# Mutating a minibinder against a Nostocales tetratricopeptide repeat protein

The binder covers a long, mostly helical surface of a tetratricopeptide repeat protein from Nostocales. This surface runs from a mixed polar and nonpolar patch, past a lysine and a glutamine, to a region rich in aromatic and aliphatic side chains. The 65-residue binder lays its first helix along it, with further contacts from its second helix. All structures and binding effects described here are computed, and none is measured in a laboratory.

Target sequence: MDSDHQDPRSVQIPDINGYIQQAHNCFAQGDIEGAIAHFHTAITLHPHCAEIYTARAKFRQQNLGDHQGALEDYSQAIYINPQNAFFYYWRSQTYQELGNQQKAIEDYNAAMSLAPEGTIYHFFDKK

Starting binder sequence: PSKEYRLYLLRDKRDIAKAIIANTEFQGNNPKNSEEKQAEYKEKAVLAKEELAELKAQLAAVKAE

This is the structural model for those sequences.
């Protein structure tokens, strides 16, 4: 939900991209614990921001190989906003990488059954 | 910004493009949609595939630094 990350969810919330950038800067220096600490701080300050959980999920999966941690974070993002098709699609890809075909298919079907017109229009409109 | 953060931003955009392609292809072949809507989704899928190709090229360039 790249086009949706800056919409109403950013009102009154400090710039979460700063925490994400700092986490990746820590990672680039080999400081894994520091990277995780930046995500923890962001979540402590903004516990209902689904986008912070999906950012940590991607970091865990892509940078740390922590697919179980990624599943937990995508599940929390889905709990916060269960109507977001992207969250189900991303979790389906994580399940697929883990070889859990049944749960991957379930999440893929959930993503396809949601009405993503707003998300699709935001993607093309904001470009 | 660091190489790792630039990779993160590009991977995020790539993953969004992949999700858009999957959905627009699904909806572009969905008989519950009118033929006009199916054509509209197919055009959006083409645009998202073009974006994905560009993002993959940018990712390769940053990885090669």
């Amino acid at each position: 939900m790249d086009s949706d990350h800056q919409d109403p969810r950013s009102v009154q919330i400090p710039d979460i991209n700063g925490y994400i950038q700092q986490a990746h800067n820590c990672f680039a220096q080999g400081d894994i614990e520091g990277a995780i600490a930046h995500f923890h701080t962001a979540i402590t300050l903004h516990p209902h921001c689904a986008e912070i959980y999906t950012a940590r999920a991607k970091f865990r999966q892509q940078n740390l190989g922590d697919h179980q941690g990624a599943l937990e974070d995508y599940s929390q993002a889905i709990y916060i906003n269960p109507q977001n098709a992207f969250f189900y699609y991303w979790r389906s890809q994580t399940y697929q990488e883990l070889g859990n075909q049944q749960k991957a298919i379930e999440d893929y079907n959930a993503a396809m059954s949601l009405a993503p017109e707003g998300t699709i229009y935001h993607f093309f409109d904001k470009k | 910004p660091s190489k790792e953060y630039r990779l993160y931003l590009l991977r995020d955009k790539r993953d969004i493009a992949k999700a858009i392609i999957a959905n627009t292809e699904f909806q572009g072949n969905n008989p519950k949609n009118s033929e006009e809507k199916q054509a509209e989704y197919k055009e959006k899928a083409v645009l998202a595939k073009e974006e994905l190709a560009e993002l993959k090229a940018q990712l390769a360039a940053v990885k090669a630094e």

Design 1. The binder takes glutamine in place of Arg14 and glycine in place of Ile16, both in its first helix. Arg14 grazes target Gln62, while Ile16 rests against target Phe86 and Phe123. The design ranks far worse than the start, which remains the running best. No reliable binding pose emerges. Glycine may cost both packing and helix stability, but the two mutations are not separated.

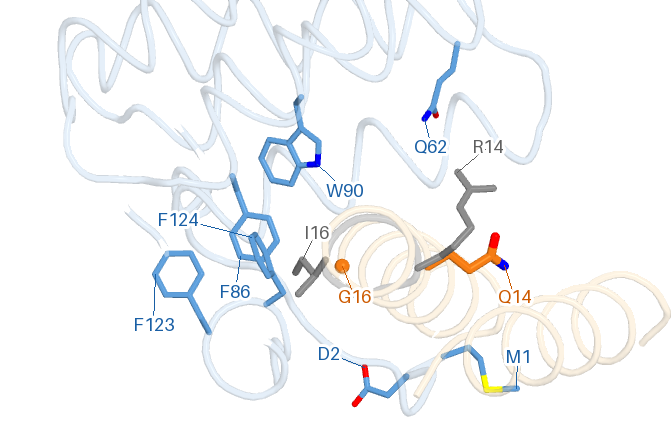
Glycine in place of Ile16 and glutamine in place of Arg14, with old side chains gray, new ones orange and target residues, including Gln62, Phe86 and Phe123, blue. Each close-up shows one of several predicted models, with close polar atoms joined by dashes; the description keeps to bonds found in a majority of the models.

Design 2. This design has phenylalanine in place of Glu4 and leucine in place of both Gln27 and Lys44. Glu4 lies against target Phe27 and Ala28, Gln27 skims target Met112 and Pro116, and Lys44, in the second helix, meets target Phe124. Computed binding goes down sharply. The binder cannot be placed with confidence, and no single mutation can be blamed.

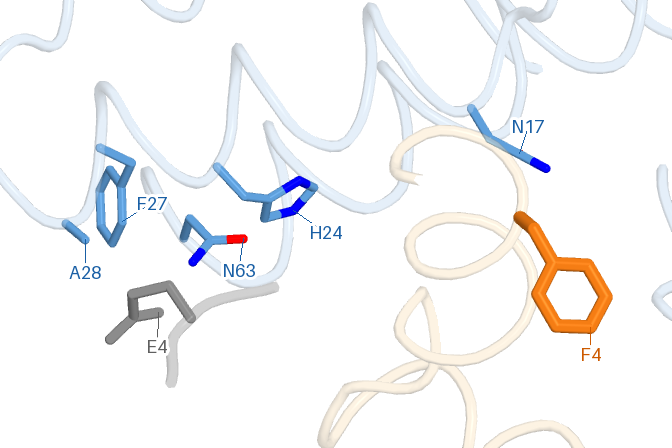
Phenylalanine in place of Glu4, overlaid on the earlier pose near target His24, Phe27 and Ala28.

Design 3. Phenylalanine in place of Glu4, beside target Phe27 and Ala28, is now the only mutation. It underperforms badly in silico, again without a dependable pose. This mutation is therefore enough to cause a loss like the previous one, perhaps because the ring is too bulky or the acid is needed.

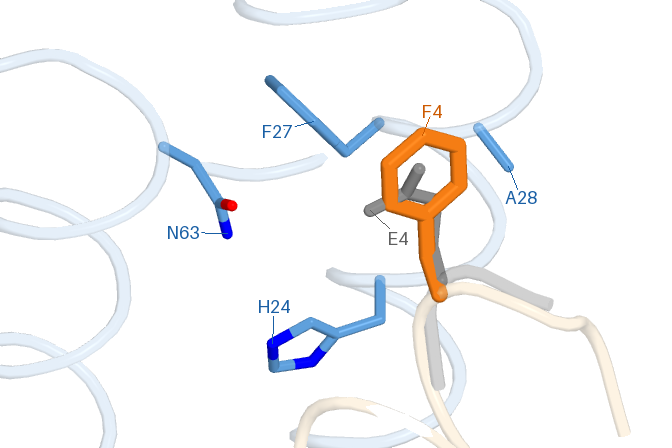
Phenylalanine in place of Glu4, with target His24, Phe27, Ala28 and Asn63.

Design 4. Phenylalanine in place of Tyr8 removes the hydroxyl from a first-helix ring that sits against target Ile20 and His24. The design ranks far worse, and its placement is uncertain. The contacts of Tyr8 do not explain so large an effect.

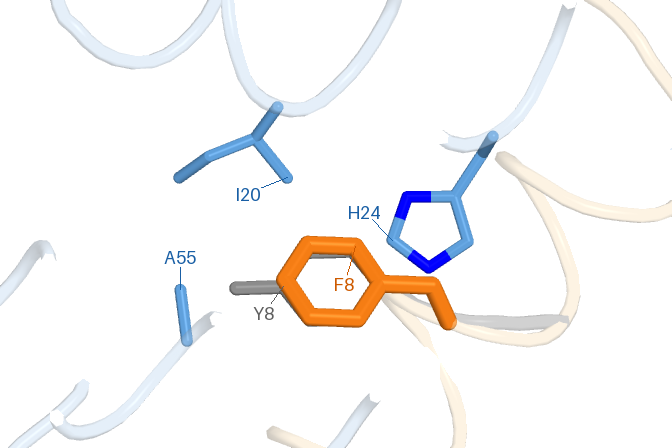
Phenylalanine in place of Tyr8, overlaid on the earlier pose near target Ile20, His24 and Ala55.

Design 5. The mutations are glutamate in place of Ala22, which touches target Tyr89, and arginine in place of Lys44, which touches target Phe124. The modelled interface deteriorates severely, leaving no trustworthy pose. Pressing a carboxylate against an aromatic ring could be costly, though the arginine may also contribute.

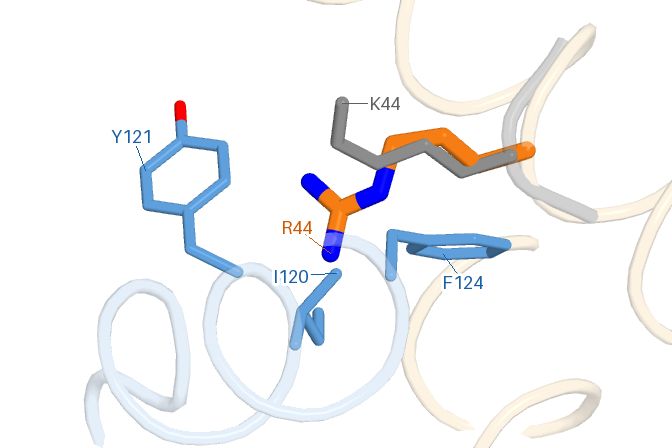
Arginine in place of Lys44, overlaid on the earlier pose near target Ile120, Tyr121 and Phe124.

Design 6. Histidine goes in place of Tyr8, next to target Ile20 and His24, and serine in place of Ala22, next to target Tyr89. Computed binding drops steeply and the complex is poorly defined. Both mutations put more polar groups at packing sites, which may weaken either contact.

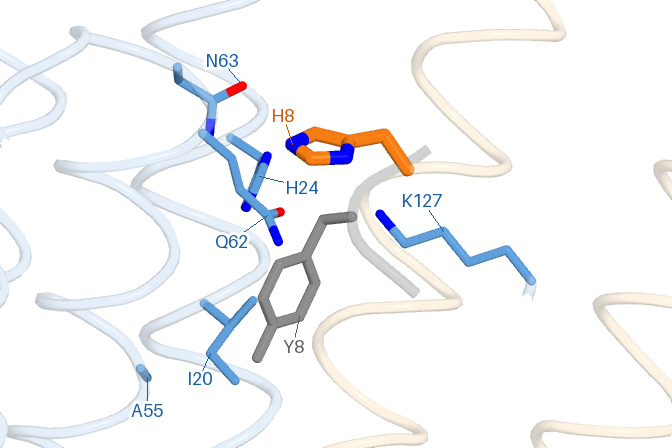
Histidine in place of Tyr8, with target residues including Ile20, His24 and Ala55.

Design 7. The binder carries threonine in place of Ile20 and valine in place of Ala22. Its Ile20 nestles among target Phe86, Ile120, Phe123 and Phe124, while Ala22 meets target Tyr89. This pair ranks far worse and yields no convincing pose. Lost hydrophobic packing is a plausible cause, as is valine's weaker preference for a helix.

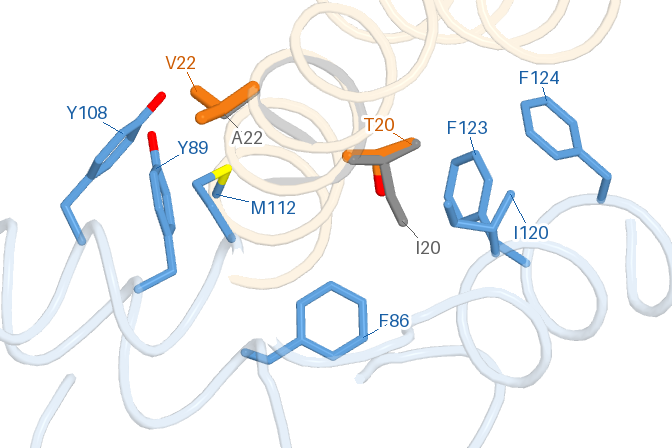
Threonine in place of Ile20 and valine in place of Ala22, overlaid on the earlier pose near target Phe86, Tyr89, Ile120 and Phe123.

Design 8. Lysine in place of Glu4 reverses the charge beside target Phe27 and Ala28. The design underperforms heavily in silico, with no settled pose. Since phenylalanine also fares poorly here, glutamate itself may matter, possibly because a negative charge stabilizes the amino end of a helix.

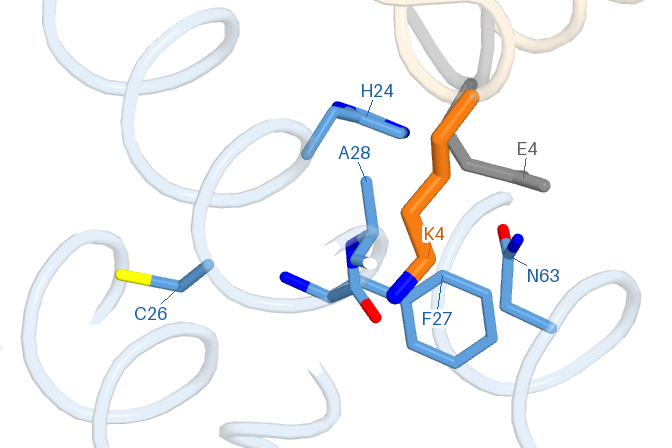
Lysine in place of Glu4, overlaid on the earlier pose near target His24, Phe27 and Ala28.

Design 9. Lysine in place of Glu4, by target Phe27 and Ala28, is paired with leucine in place of Arg14, at the fringe of target Gln62. Computed binding goes far down, and the start is still the running best. The pose stays unresolved, so the leucine does not rescue the charge reversal.

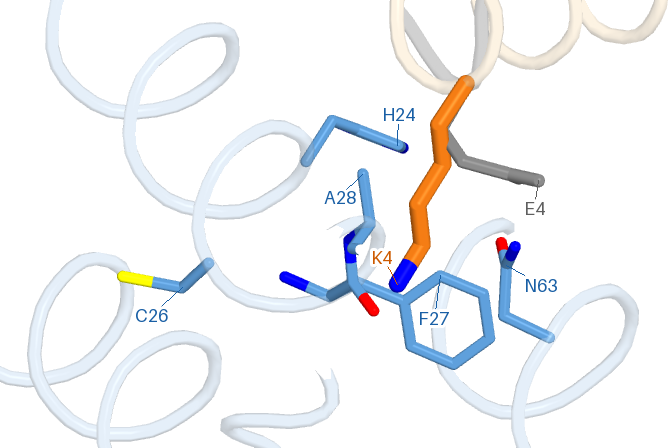
Lysine in place of Glu4, superimposed on the earlier pose with target Phe27, Ala28 and Asn63.

Design 10. This design has glutamine in place of Arg11, phenylalanine in place of Ala19 and tyrosine in place of Glu51. Arg11 leans on target Gln62, Ala19 faces target Phe86 and Tyr89, and Glu51, in the second helix, forms a salt bridge with target Lys127. It ranks far better and becomes the running best, carrying all three mutations forward. Phe19 reaches target Ala85, Phe86, Tyr89, Met112 and Ala115, Tyr51 lies against target Phe123, and Gln11 only brushes target Gln62. Phe19 probably fills hydrophobic space that alanine leaves empty, although its share of the gain is not isolated.

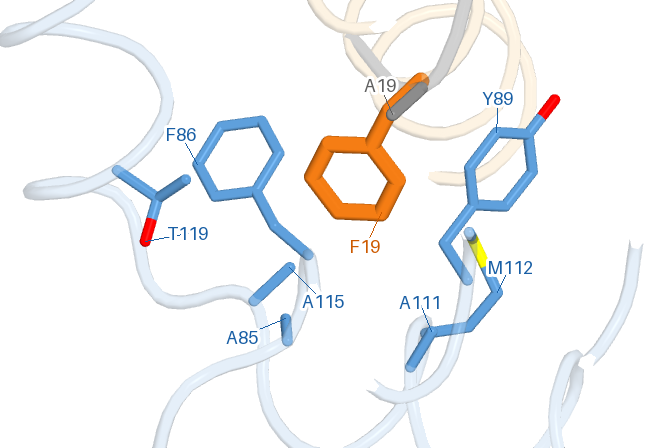
Phenylalanine in place of Ala19, with target Ala85, Phe86, Tyr89, Met112 and Ala115.

Design 11. Leucine goes in place of Asn23, a first-helix residue touching target Met112 and Ile120. The modelled interface improves, making this the running best. Leu23 contacts target Ala115, Thr119 and Ile120. Binder Leu47 gains contact with target Phe124 as binder Ile20 loses it, and Phe19 gives up target Ala115. This largely nonpolar patch likely suits a hydrocarbon better than an amide that needs hydrogen-bond partners.

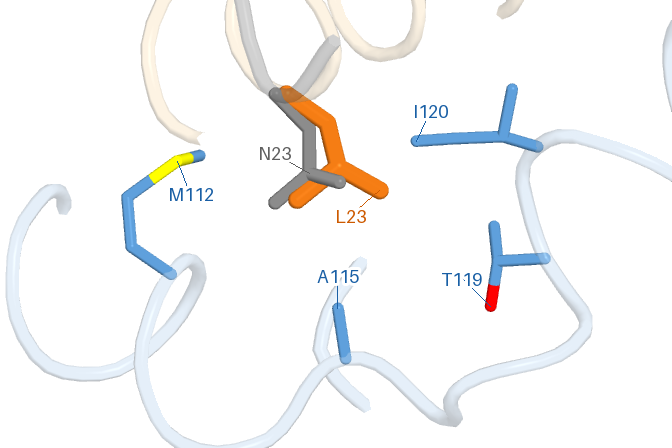
Leucine in place of Asn23, with target Met112, Ala115, Thr119 and Ile120.

Design 12. Phenylalanine in place of Tyr8, against target Ile20 and His24, is applied to the current running best. Computed binding is essentially unchanged, and the mutation is not kept. Phe8 retains both contacts and adds target Ala55, while binder Asp15 picks up target Lys58 and Trp90. The contrast with design 4 suggests that the hydroxyl is dispensable once the binder is better anchored elsewhere.

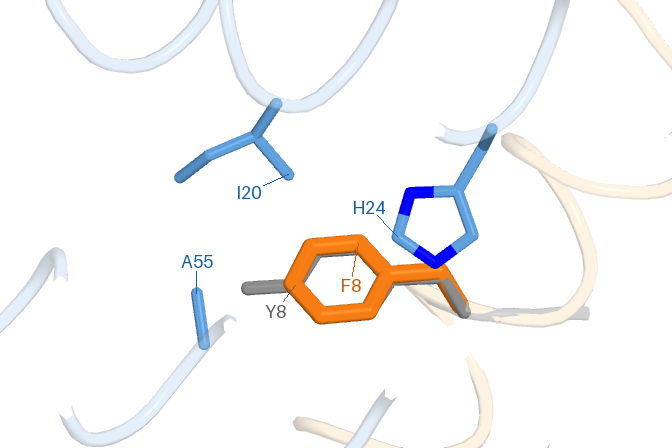
Phenylalanine in place of Tyr8, with target Ile20, His24 and Ala55.

Design 13. The mutations are glycine in place of Phe19, alanine in place of Thr24 and tyrosine in place of Lys44. Phe19 sits among target Ala85, Phe86, Tyr89 and Met112, Thr24 touches target Ile120, and Lys44 lies along target Tyr121 and Phe124. The design underperforms the running best in silico and is dropped. Gly19 and Ala24 scarcely reach the target, whereas Tyr44 adds target Ile120, binder Asp15 gains target Trp90 and binder Ile20 gains target Phe86. The packing lost at positions 19 and 24 probably outweighs these additions.

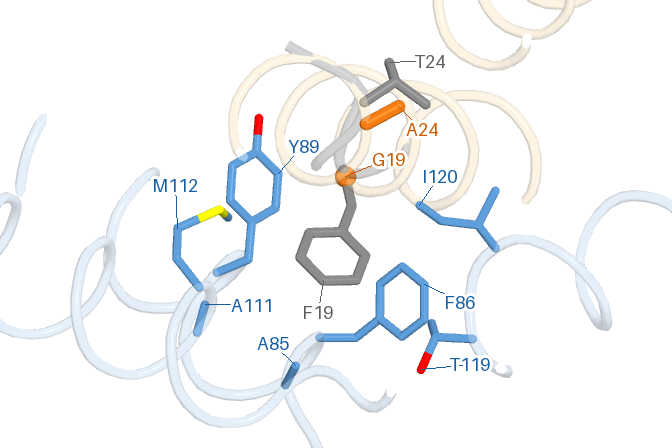
Glycine in place of Phe19 and alanine in place of Thr24, with target Phe86, Tyr89, Met112 and Ile120.

Design 14. The binder takes aspartate in place of Ile16, which contacts target Phe86 and Phe123, and arginine in place of Gln27, which now just reaches target Ile120. It outperforms the running best in silico, and both mutations are kept. Asp16 retains only target Phe86, while Arg27 hydrogen-bonds to the backbone of the target loop at Ala115, Pro116 and Glu117. Binder Asp15 gains packing against target Lys58 and Trp90, and Phe19 against target Ala111. Arginine is well suited to donating hydrogen bonds to exposed loop carbonyls, which may explain the gain, but neither mutation is tested alone.

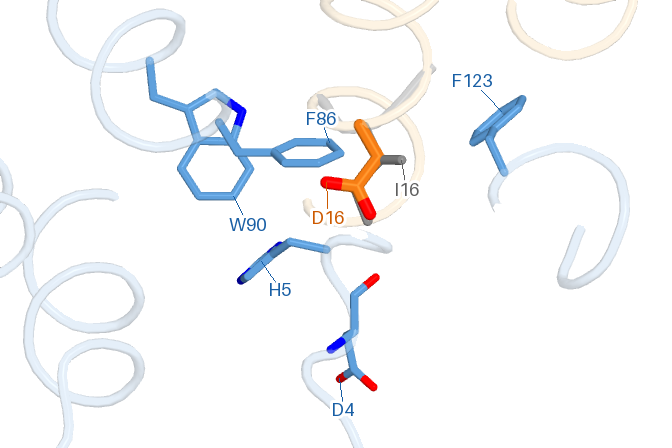
Aspartate in place of Ile16, with target residues including Phe86, Trp90 and Phe123.

Design 15. Tyrosine goes in place of Phe19 and phenylalanine in place of Ile20. Phe19 is surrounded by target Ala85, Phe86, Tyr89, Ala111 and Met112, and binder Ile20 meets target Thr119 and Phe123. The modelled interface deteriorates, so the running best stands. Tyr19 hydrogen-bonds to the backbone of target Ala111 but loses Ala85, while Phe20 adds target Phe124 and Arg27 adds target Ile120. Packing is lost between binder Asp15 and target Lys58, and between binder Tyr51 and target Lys127. The larger side chains may shift the binder enough to loosen these distant contacts.

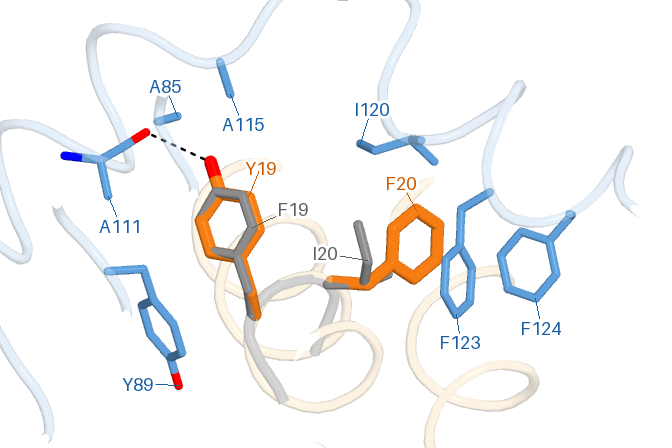
Tyrosine in place of Phe19 and phenylalanine in place of Ile20, with target Ala85, Tyr89, Ala111, Phe123 and Phe124.

Design 16. Glutamate in place of Lys37 reverses a second-helix charge that lightly touches target Glu117. The design ranks about level with the running best and is not adopted. Glu37 lies near the like charge of target Glu117, and water may screen the repulsion at this edge of the interface.

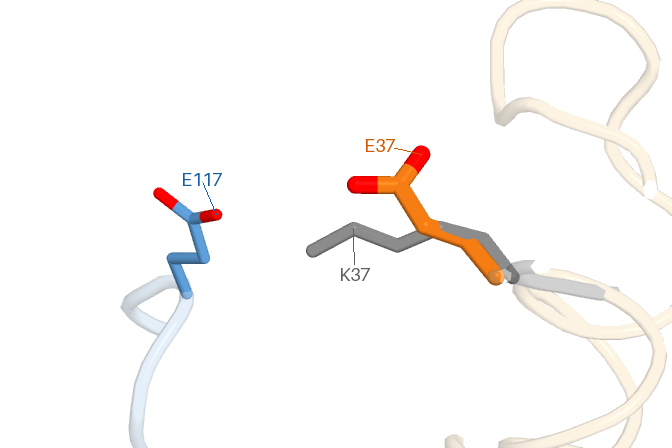
Glutamate in place of Lys37, with target Glu117.

The best design overall is design 14, which ranks far better than the start and has a confidently predicted interface. It carries the new residues Gln11, Asp16, Phe19, Leu23, Arg27 and Tyr51.

Final binder sequence: PSKEYRLYLLQDKRDDAKFIIALTEFRGNNPKNSEEKQAEYKEKAVLAKEYLAELKAQLAAVKAE

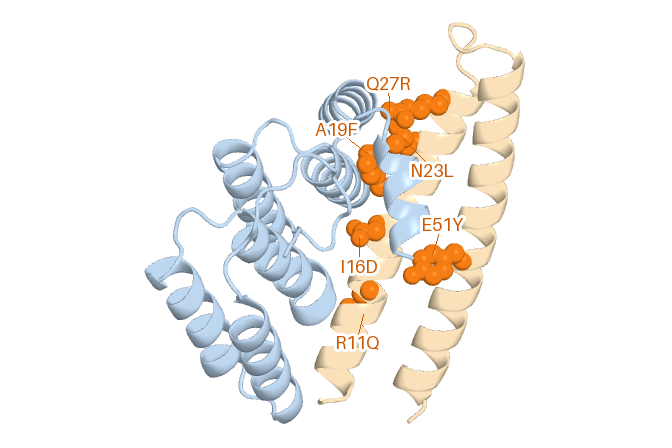
The whole final complex, with the target pale blue, the binder pale orange and side chains that differ from the start as orange spheres.

For this target, the predictions favor a hydrophobic face on the binder's first helix. Phe19 sits by target Phe86, Tyr89 and Met112, Ile20 by target Thr119 and Phe123, and Leu23 by target Ala115, Thr119 and Ile120. Around this core, Arg27 bonds to the target's loop backbone and Tyr51 covers target Phe123 and Lys127. Only the gain from Leu23 is isolated, and the other mutations are supported as groups.

The favored design also keeps acidic Asp12 and Asp15 opposite target Lys58, though neither is varied, and aromatic rings at positions 5 and 8 against target Ile20 and His24. Tyrosine is the safer choice at position 8, since phenylalanine is tolerated only in an improved design. The predictions favor keeping Glu4 and avoiding phenylalanine or lysine there. With less certainty, because the mutations come in combination, they also disfavor glycine at positions 16 or 19, enlarging positions 19 and 20 together, threonine at position 20, and replacing Ala22 or Lys44.